The starting design is a 66-residue minibinder that lays two helices against a largely helical surface of the UPF0178 protein St703_19240.

Target sequence: MGSREPLTMKRKNTLFVDADACPVKEEILAIARSYDFEPVFVASYASYSADREGKWVFVDQRKEAADLYIVNHAHPCDIVVTQDIGLAGLLTNRHVYVLTIRGQIVSEQNVDMLLSRRYQAYRALNAGERIKGPKPFTRQHRKNFSDALINLLCRFDH

Starting binder sequence: SEHERFILKLMRANVNFHGYMIDGIIDRAADPSSGMTQEDFERELRERIEDFVESMQRLLRELRQQ

Predicted starting complex, target first:
Amino acid sequence: MGSREPLTMKRKNTLFVDADACPVKEEILAIARSYDFEPVFVASYASYSADREGKWVFVDQRKEAADLYIVNHAHPCDIVVTQDIGLAGLLTNRHVYVLTIRGQIVSEQNVDMLLSRRYQAYRALNAGERIKGPKPFTRQHRKNFSDALINLLCRFDH
Amino acid sequence: SEHERFILKLMRANVNFHGYMIDGIIDRAADPSSGMTQEDFERELRERIEDFVESMQRLLRELRQQ
């Protein structure tokens, strides 16, 4: 660190994870070990497991309880890992970075386009098109997620 | 260049990540209570190695793009 330390942070930034049915927890823990980010897994009590690694916060079983916790606790430069980008507009306006489990980084620059694509997919479903449920989470999705998280964290690290 | 330095950081991060994941596979293989079969171990290890090589090959290509 030079005489100026523009990225000197006294508290760890937080990597919030919407953890109910999140398929990449092990990857998050492995990647975050090398960085000054603390993973926090936010889950309903229905997902409780005694054999769990990392910091966990348990919330009400309603889905919006996890979202509300994250929105109320995230600070600028925190990261949010989620299966859905529905609240990304609120978070990116606050300089919170959003990363999907399939590896899409959401920022202020691309959030409108990504939400528009989500809306068009919703319209296709309502028109009776071929959507029969979410596609299976594949090995390639897991690799794409890991690559994206590494890329994002490396941008914050010295 | 700054681009090259960033790619090297990504390479180092991939080494650390994949190394940790491989350590986990080996730890589970050594733990009788894990239930990991030899077939599971070989498959998981092979897949991890393949992903690591693919990531490093991609980063090498990006290092040469300017």
């Amino acid at each position: 660190m030079g005489s100026r330390e523009p990225l000197t942070m006294k508290r760890k930034n937080t990597l919030f994870v919407d953890a109910d049915a999140c398929p990449v927890k092990e990857e998050i823990l492995a990647i975050a070990r090398s960085y000054d980010f603390e993973p926090v897994f936010v889950a309903s009590y229905a997902s409780y497991s005694a054999d769990r690694e990392g910091k966990w916060v348990f919330v009400d079983q309603r889905k919006e309880a996890a979202d509300l916790y994250i929105v109320n606790h995230a600070h600028p430069c925190d990261i949010v890992v989620t299966q859905d980008i529905g609240l990304a507009g609120l978070l990116t306006n606050r300089h919170v970075y959003v990363l999907t489990i399939r590896g899409q980084i959401v920022s202020e620059q691309n959030v409108d386009m990504l939400l528009s694509r989500r809306y068009q997919a919703y319209r296709a479903l309502n028109a009776g098109e071929r959507i029969k449920g979410p596609k299976p989470f594949t090995r390639q999705h897991r690799k794409n997620f890991s690559d994206a998280l590494i890329n994002l964290l490396c941008r914050f690290d010295h | 260049s700054e681009h090259e330095r960033f790619i090297l950081k990504l390479m180092r991060a991939n080494v650390n990540f994949h190394g940790y994941m491989i350590d986990g596979i080996i730890d589970r293989a050594a733990d009788p209570s894990s239930g990991m079969t030899q077939e599971d171990f070989e498959r998981e290890l092979r897949e991890r190695i393949e992903d690591f090589v693919e990531s490093m090959q991609r980063l090498l290509r990006e290092l040469r793009q300017q």

Helix 1 of the binder supplies most of the nonpolar contact. Its F17 sits among target E27, A30, I31, S146 and I150, with binder Y20 and M21 gathered around target A30. Nearer the binder's N-terminus, F6 and L10 rest against target C154. Helix 2 is more polar, turning E47, E50, D51, E54 and S55 toward target R139, K143 and D147. All structures and outcomes here are computed rather than measured, with each effect judged by comparing the scores of predicted interfaces.

The first step makes the mutation E47->F in helix 2, and the result is inferior to the starting design by the score. E47 lies against target R139 and forms a backbone hydrogen bond with it. The phenylalanine spreads across target R139, R142 and K143, but that bond disappears, as do the salt bridges from binder E50 and D51 to R139. Binder R48 gains a salt bridge to target E27, yet both it and binder R43 come near target arginines. The extra packing apparently cannot repay the poorer charge pairing, and E47 stays.

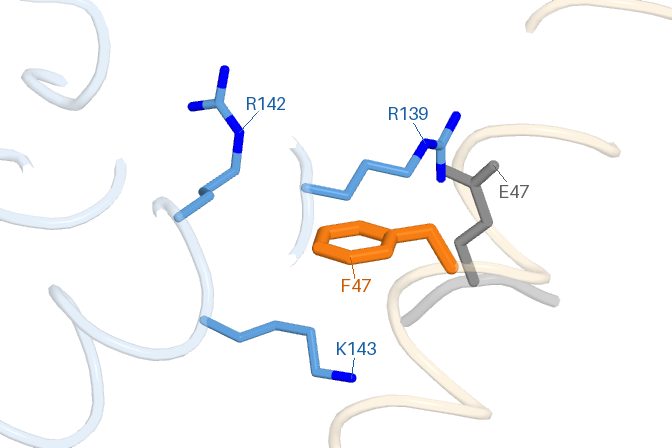
E47->F beside target R139, R142 and K143, with the old side chain in gray, the new one in orange and target residues in blue. In every panel, a dashed line is a polar contact in that particular model; the discussion ignores those that don't recur across predictions.

Q38->R, also in helix 2, is predicted to boost binding. Neither glutamine nor arginine keeps any lasting contact with the target here, so the contacts do not explain the gain. The mutation is carried forward into the baseline, the best design so far, against which each step is judged.

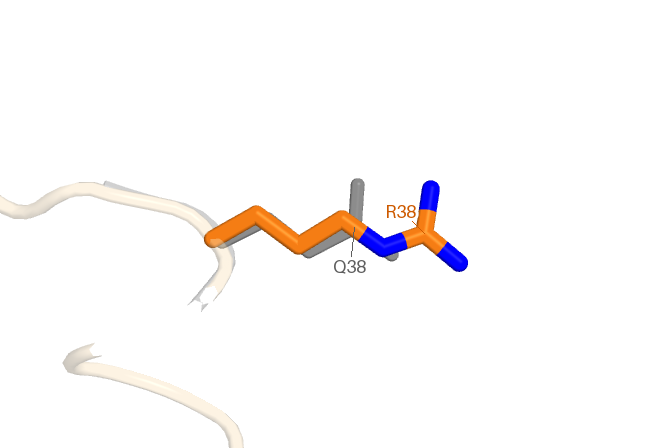
Q38->R, with no target residue near enough to be drawn.

Pairing F17->Y in helix 1 with E50->V in helix 2 is predicted to be severely damaging. The variant cannot be placed reliably on the target, so only the old contacts offer clues. Tyrosine would bring a hydroxyl into the partly nonpolar site around target I31 and I150, while valine cannot keep the salt bridge to target R139. Either change could be responsible.

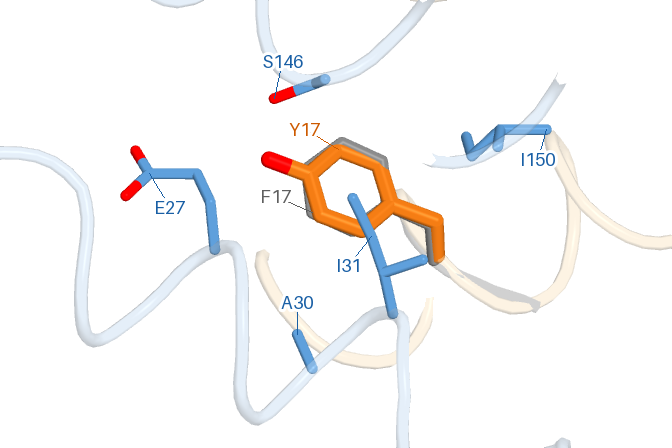
F17->Y laid onto the earlier design's pose, among target E27, A30, I31, S146 and I150.

With L10->F, the design is predicted to bind much more weakly. In the baseline, this helix 1 leucine fits against target I150, N151 and C154. Phenylalanine still reaches I150 and N151 but loses C154. Since both side chains are hydrophobic, the likely issue is shape, with a broad, rigid ring fitting less well than a branched chain.

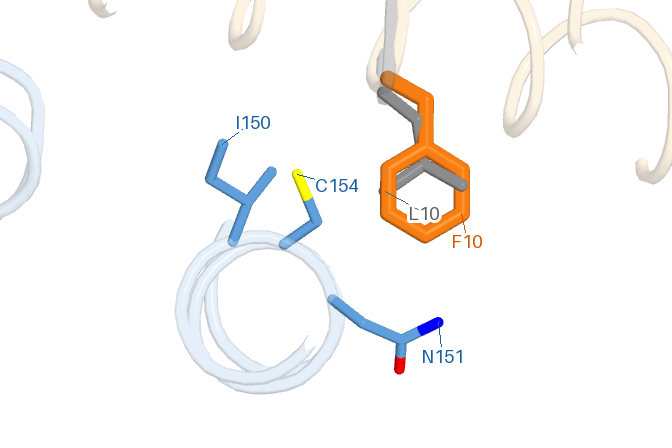
L10->F next to target I150, N151 and C154.

The next step combines K9->W and Y20->D in helix 1, and predicted affinity is far lower. K9 donates a hydrogen bond to the backbone of target D157, and Y20 covers target A30 and R33. No dependable binding mode emerges for the variant. A bulky indole may be unable to mimic the lysine, and aspartate offers little packing surface, but their effects cannot be separated.

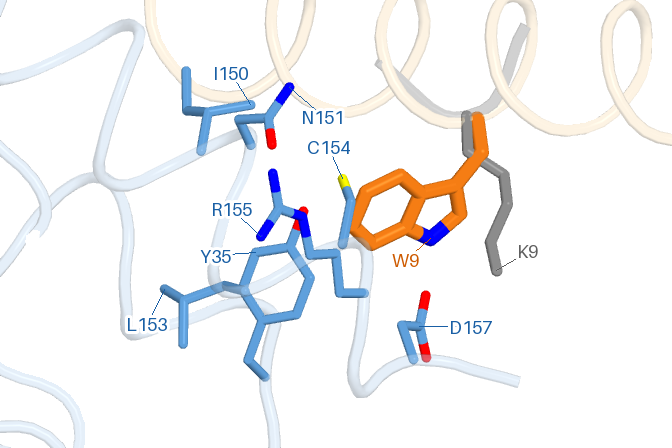
K9->W superimposed on the earlier design's pose, near target residues including Y35, C154, R155 and D157.

N16->H together with F17->L is far inferior by the score. Binder N16 only grazes target S34, whereas F17 occupies the middle of the helix 1 interface. The variant's position on the target is uncertain. Removing the aromatic ring is a plausible cause, although the histidine may contribute.

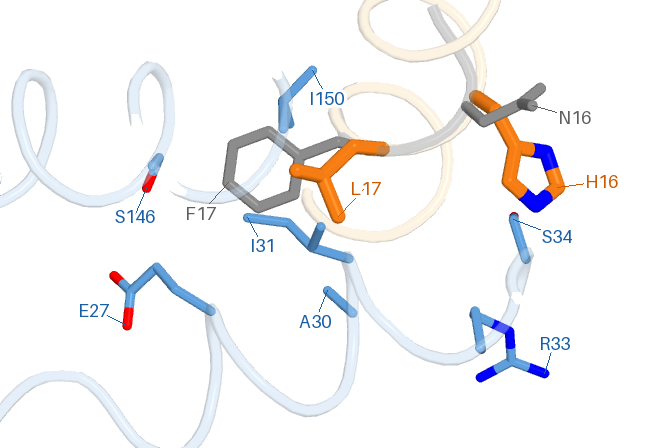
F17->L and N16->H laid onto the earlier design's pose, with target E27, A30, I31, R33, S34, S146 and I150.

A13->G and D23->E, both in helix 1, are together predicted to be advantageous. The alanine brushes target Y35, I150 and C154, and the glycine stays lightly in touch with Y35 and I150. Position 23 has no persistent target partner before or after. Elsewhere, binder N16 gains a hydrogen bond to target S34, and binder S55 recovers the one it makes to target D147 in the starting design. Losing the methyl group may let the helix settle closer, but neither mutation is tested alone. Both join Q38->R in the baseline.

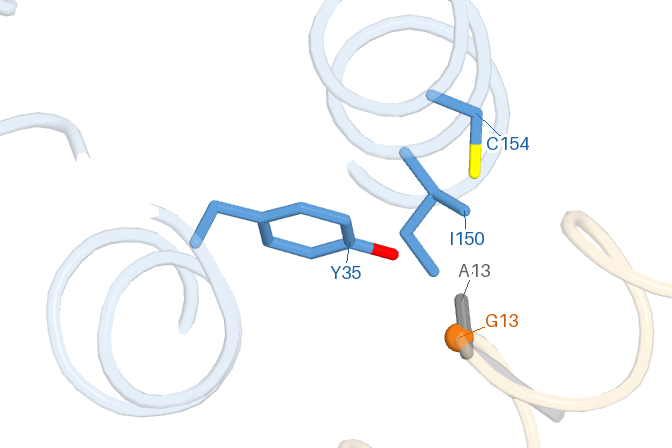
A13->G facing target Y35, I150 and C154.

In helix 2, E50->R with D51->E is predicted to diminish binding. Both original acids form salt bridges with target R139. Afterward, R50 has no stable partner, and E51 only leans on target K143. Binder E47 and S55 also lose their hydrogen bonds to the target, and a new salt bridge from binder E54 to K143 seems too little compensation. The pattern suggests that both the charge and the reach of these side chains matter.

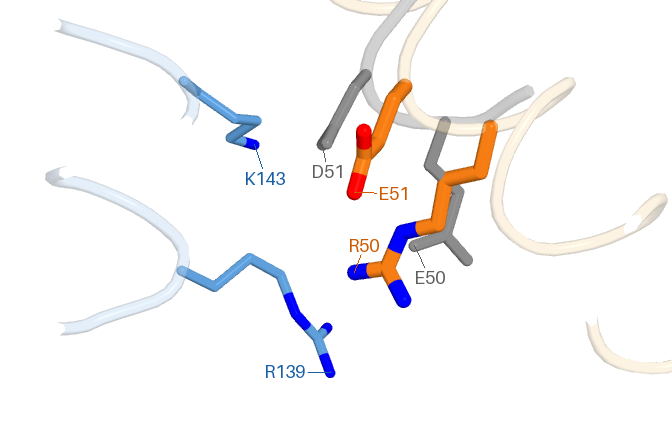
D51->E and E50->R opposite target R139 and K143.

Y20->Q and D51->Y change one residue in each helix, and the design is predicted to bind far more weakly. Q20 keeps contact with target A30 and R33 and hydrogen-bonds to R33, S34 and the A30 backbone. Y51 gives up the salt bridge to target R139, lies along K143, S146 and D147, and hydrogen-bonds to D147. The whole binder shifts: its F6 trades target R155 for D157, its K9 swaps a backbone hydrogen bond for a salt bridge with D157, and its L10 leaves target I150. The new polar contacts probably fail to offset the lost R139 pairing and altered seating.

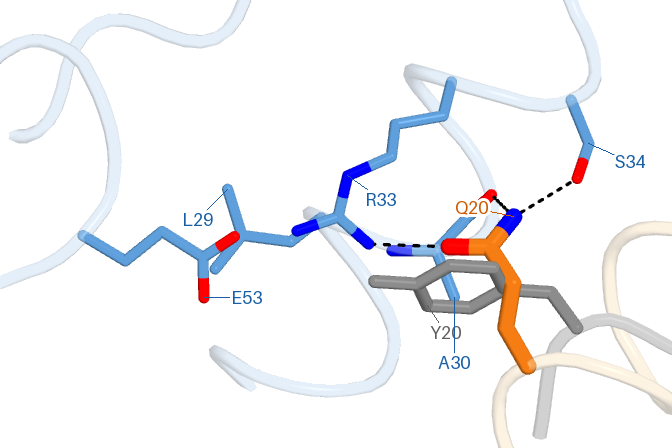
Y20->Q with target L29, A30, R33, S34 and E53.

Making E47->R alongside E50->D gives a much lower predicted affinity. Both glutamates engage target R139 in the baseline, and the variant has no trustworthy placement. Arginine would put a positive charge beside a positive patch, and the shorter aspartate might fall short of its partner, though neither explanation is isolated.

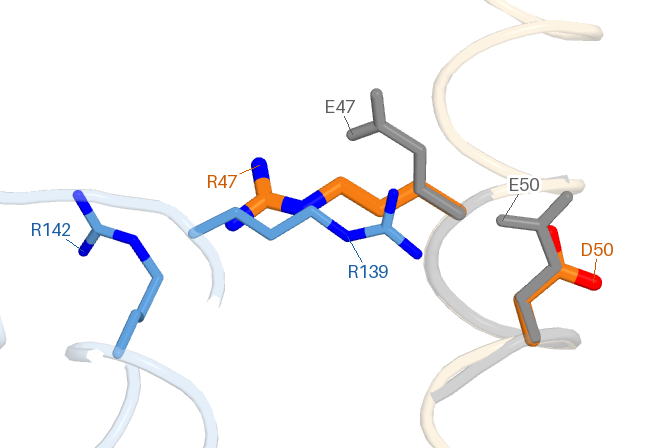
E47->R and E50->D overlaid on the earlier design's pose, by target R139 and R142.

The single mutation N16->D is predicted to be highly damaging. In this baseline, the asparagine rests on target S34 and hydrogen-bonds to it. Aspartate is almost the same size, yet the complex is no longer modelled with confidence. It lacks the amide's hydrogen-bond donor and adds a charge that is costly to shield from water, either of which might account for the loss.

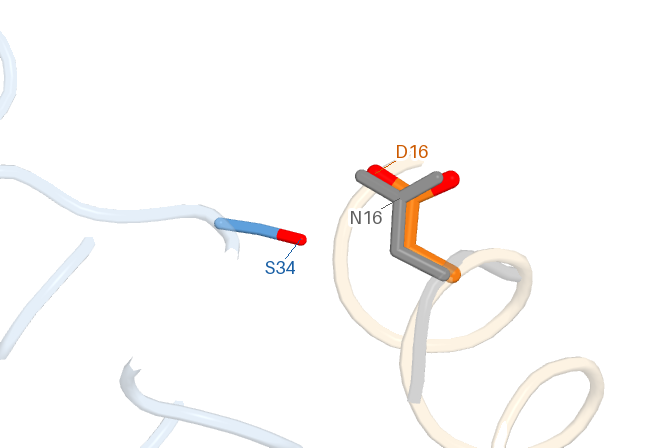
N16->D beside target S34.

F17->V is predicted to diminish binding sharply. With nothing else changed, this step isolates the phenylalanine, and without it the binder finds no well-defined position. Valine is probably too short to span the site from target A30 and I31 across to S146 and I150, and its branching near the backbone is less favorable in a helix.

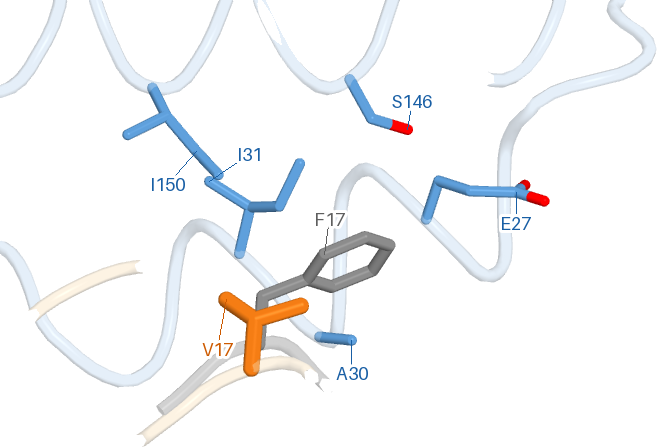
F17->V laid onto the earlier design's pose, amid target E27, A30, I31, S146 and I150.

A variant carrying F6->P and F17->I is greatly inferior by the score. Baseline F6 lies against target C154 and R155, so this step removes aromatic packing from separate parts of helix 1. Proline may also distort that helix, since it lacks a backbone amide hydrogen. The modelled arrangement is too uncertain to show new contacts.

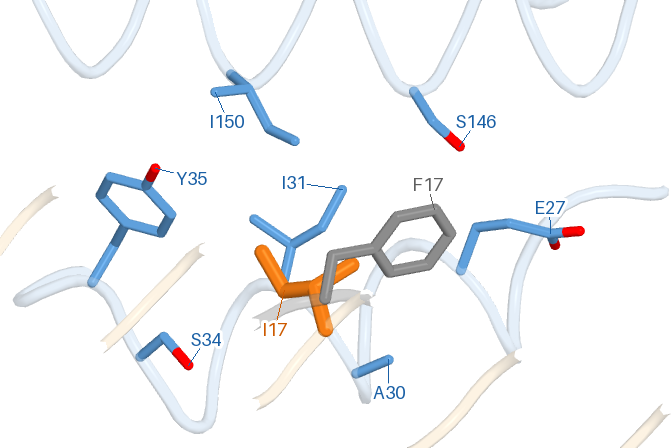
F17->I with target E27, A30, I31, S34, Y35, S146 and I150.

Y20->L is predicted to be tolerated, with essentially no change in the score. Leucine covers target A30 and R33 as tyrosine does, although binder M21 slips off A30. This position seems to need nonpolar surface more than a ring or hydroxyl, which fits the poor results of the paired mutations containing aspartate or glutamine here. The baseline keeps Y20.

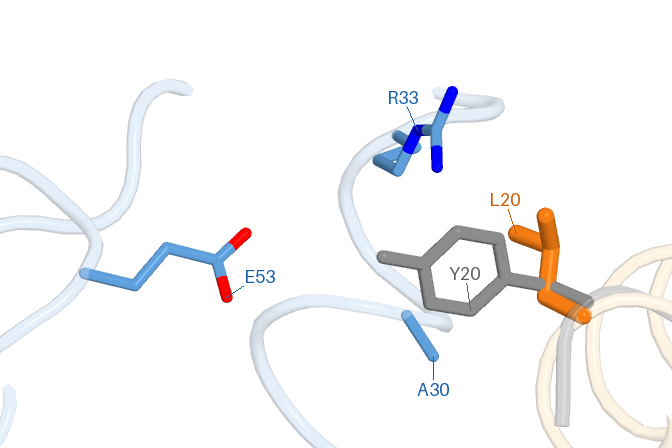
Y20->L near target A30, R33 and E53.

Introducing K9->R and G13->R leaves predicted affinity far lower. R9 loses the hydrogen bond to the target D157 backbone and merely skims the target's C-terminal end. R13 contacts target S34, Y35 and C154, hydrogen-bonds to the S34 backbone and forms a salt bridge with D157, while binder N16 loses its bond to S34. The large side chain may displace more useful interactions, but the change at position 9 could matter as much.

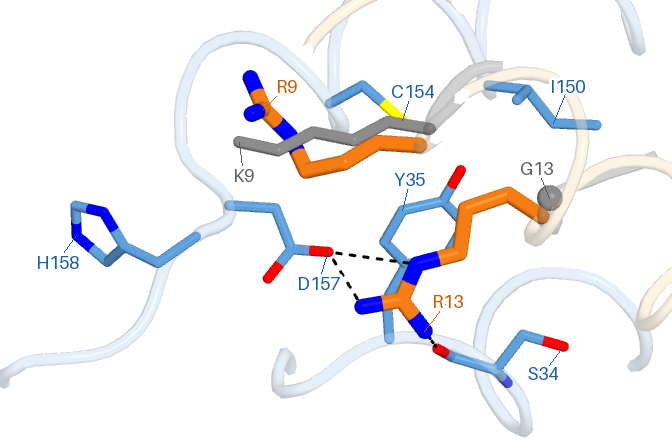
G13->R and K9->R with target S34, Y35, I150, C154, D157 and H158.

F17->I on its own is predicted to be strongly damaging. As with valine, no convincing bound arrangement is found, so the earlier proline is not needed for a large loss. Hydrophobicity alone appears insufficient between target I31 and I150, where the length and flat face of phenylalanine probably provide the fit.

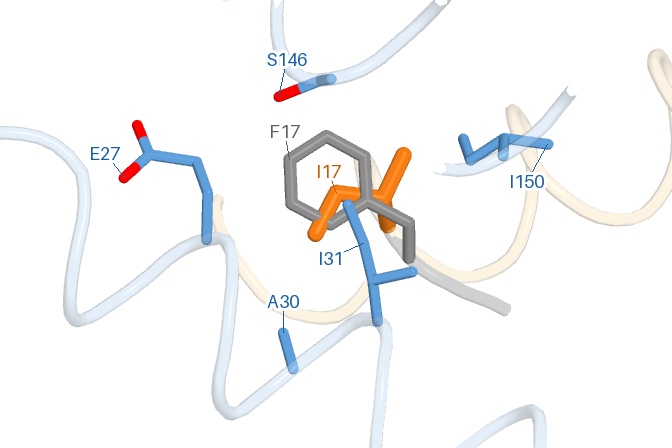
F17->I among target E27, A30, I31, S146 and I150.

The best design overall carries A13->G, D23->E and Q38->R. It is far superior to the starting design by the score, and its interface is predicted with confidence.

Final binder sequence: SEHERFILKLMRGNVNFHGYMIEGIIDRAADPSSGMTREDFERELRERIEDFVESMQRLLRELRQQ

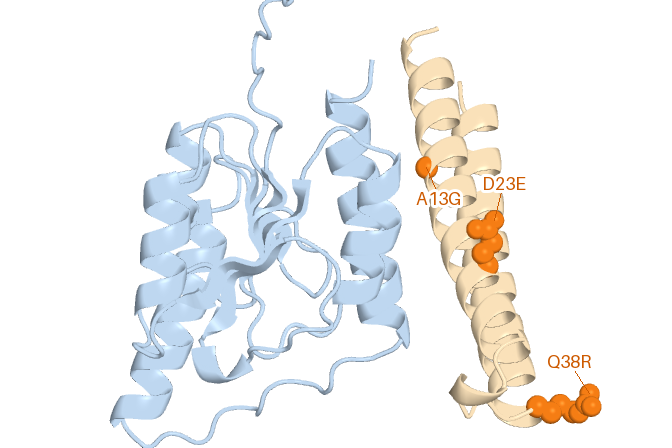
The whole final complex, with the target in pale blue, the binder in pale orange and the side chains that differ from the start as orange spheres.

Against this target, the predictions favor a closely fitted, mostly nonpolar helix beside an acidic one. On helix 1, they favor phenylalanine at position 17 against target A30, I31 and I150, leucine at 10 against target I150, N151 and C154, and a neutral amide at 16 for target S34. Position 20 accepts tyrosine or leucine. Binder F6, K9 and a small residue at 13 are worth keeping, although that evidence comes only from paired mutations.

On helix 2, the predictions favor E47, E50 and D51 around target R139. The final model also has binder S55 hydrogen-bonding to target K143 and D147, and binder R58 pairing with D147, though neither position is varied. Arginine at binder position 38 is predicted to help without a lasting target contact. The changes to avoid are replacing the ring at 17, putting a ring at 10 or an acid at 16, and exchanging the acids near R139 for basic or hydrophobic residues. New contacts that displace these established ones tend to come with weaker predicted binding.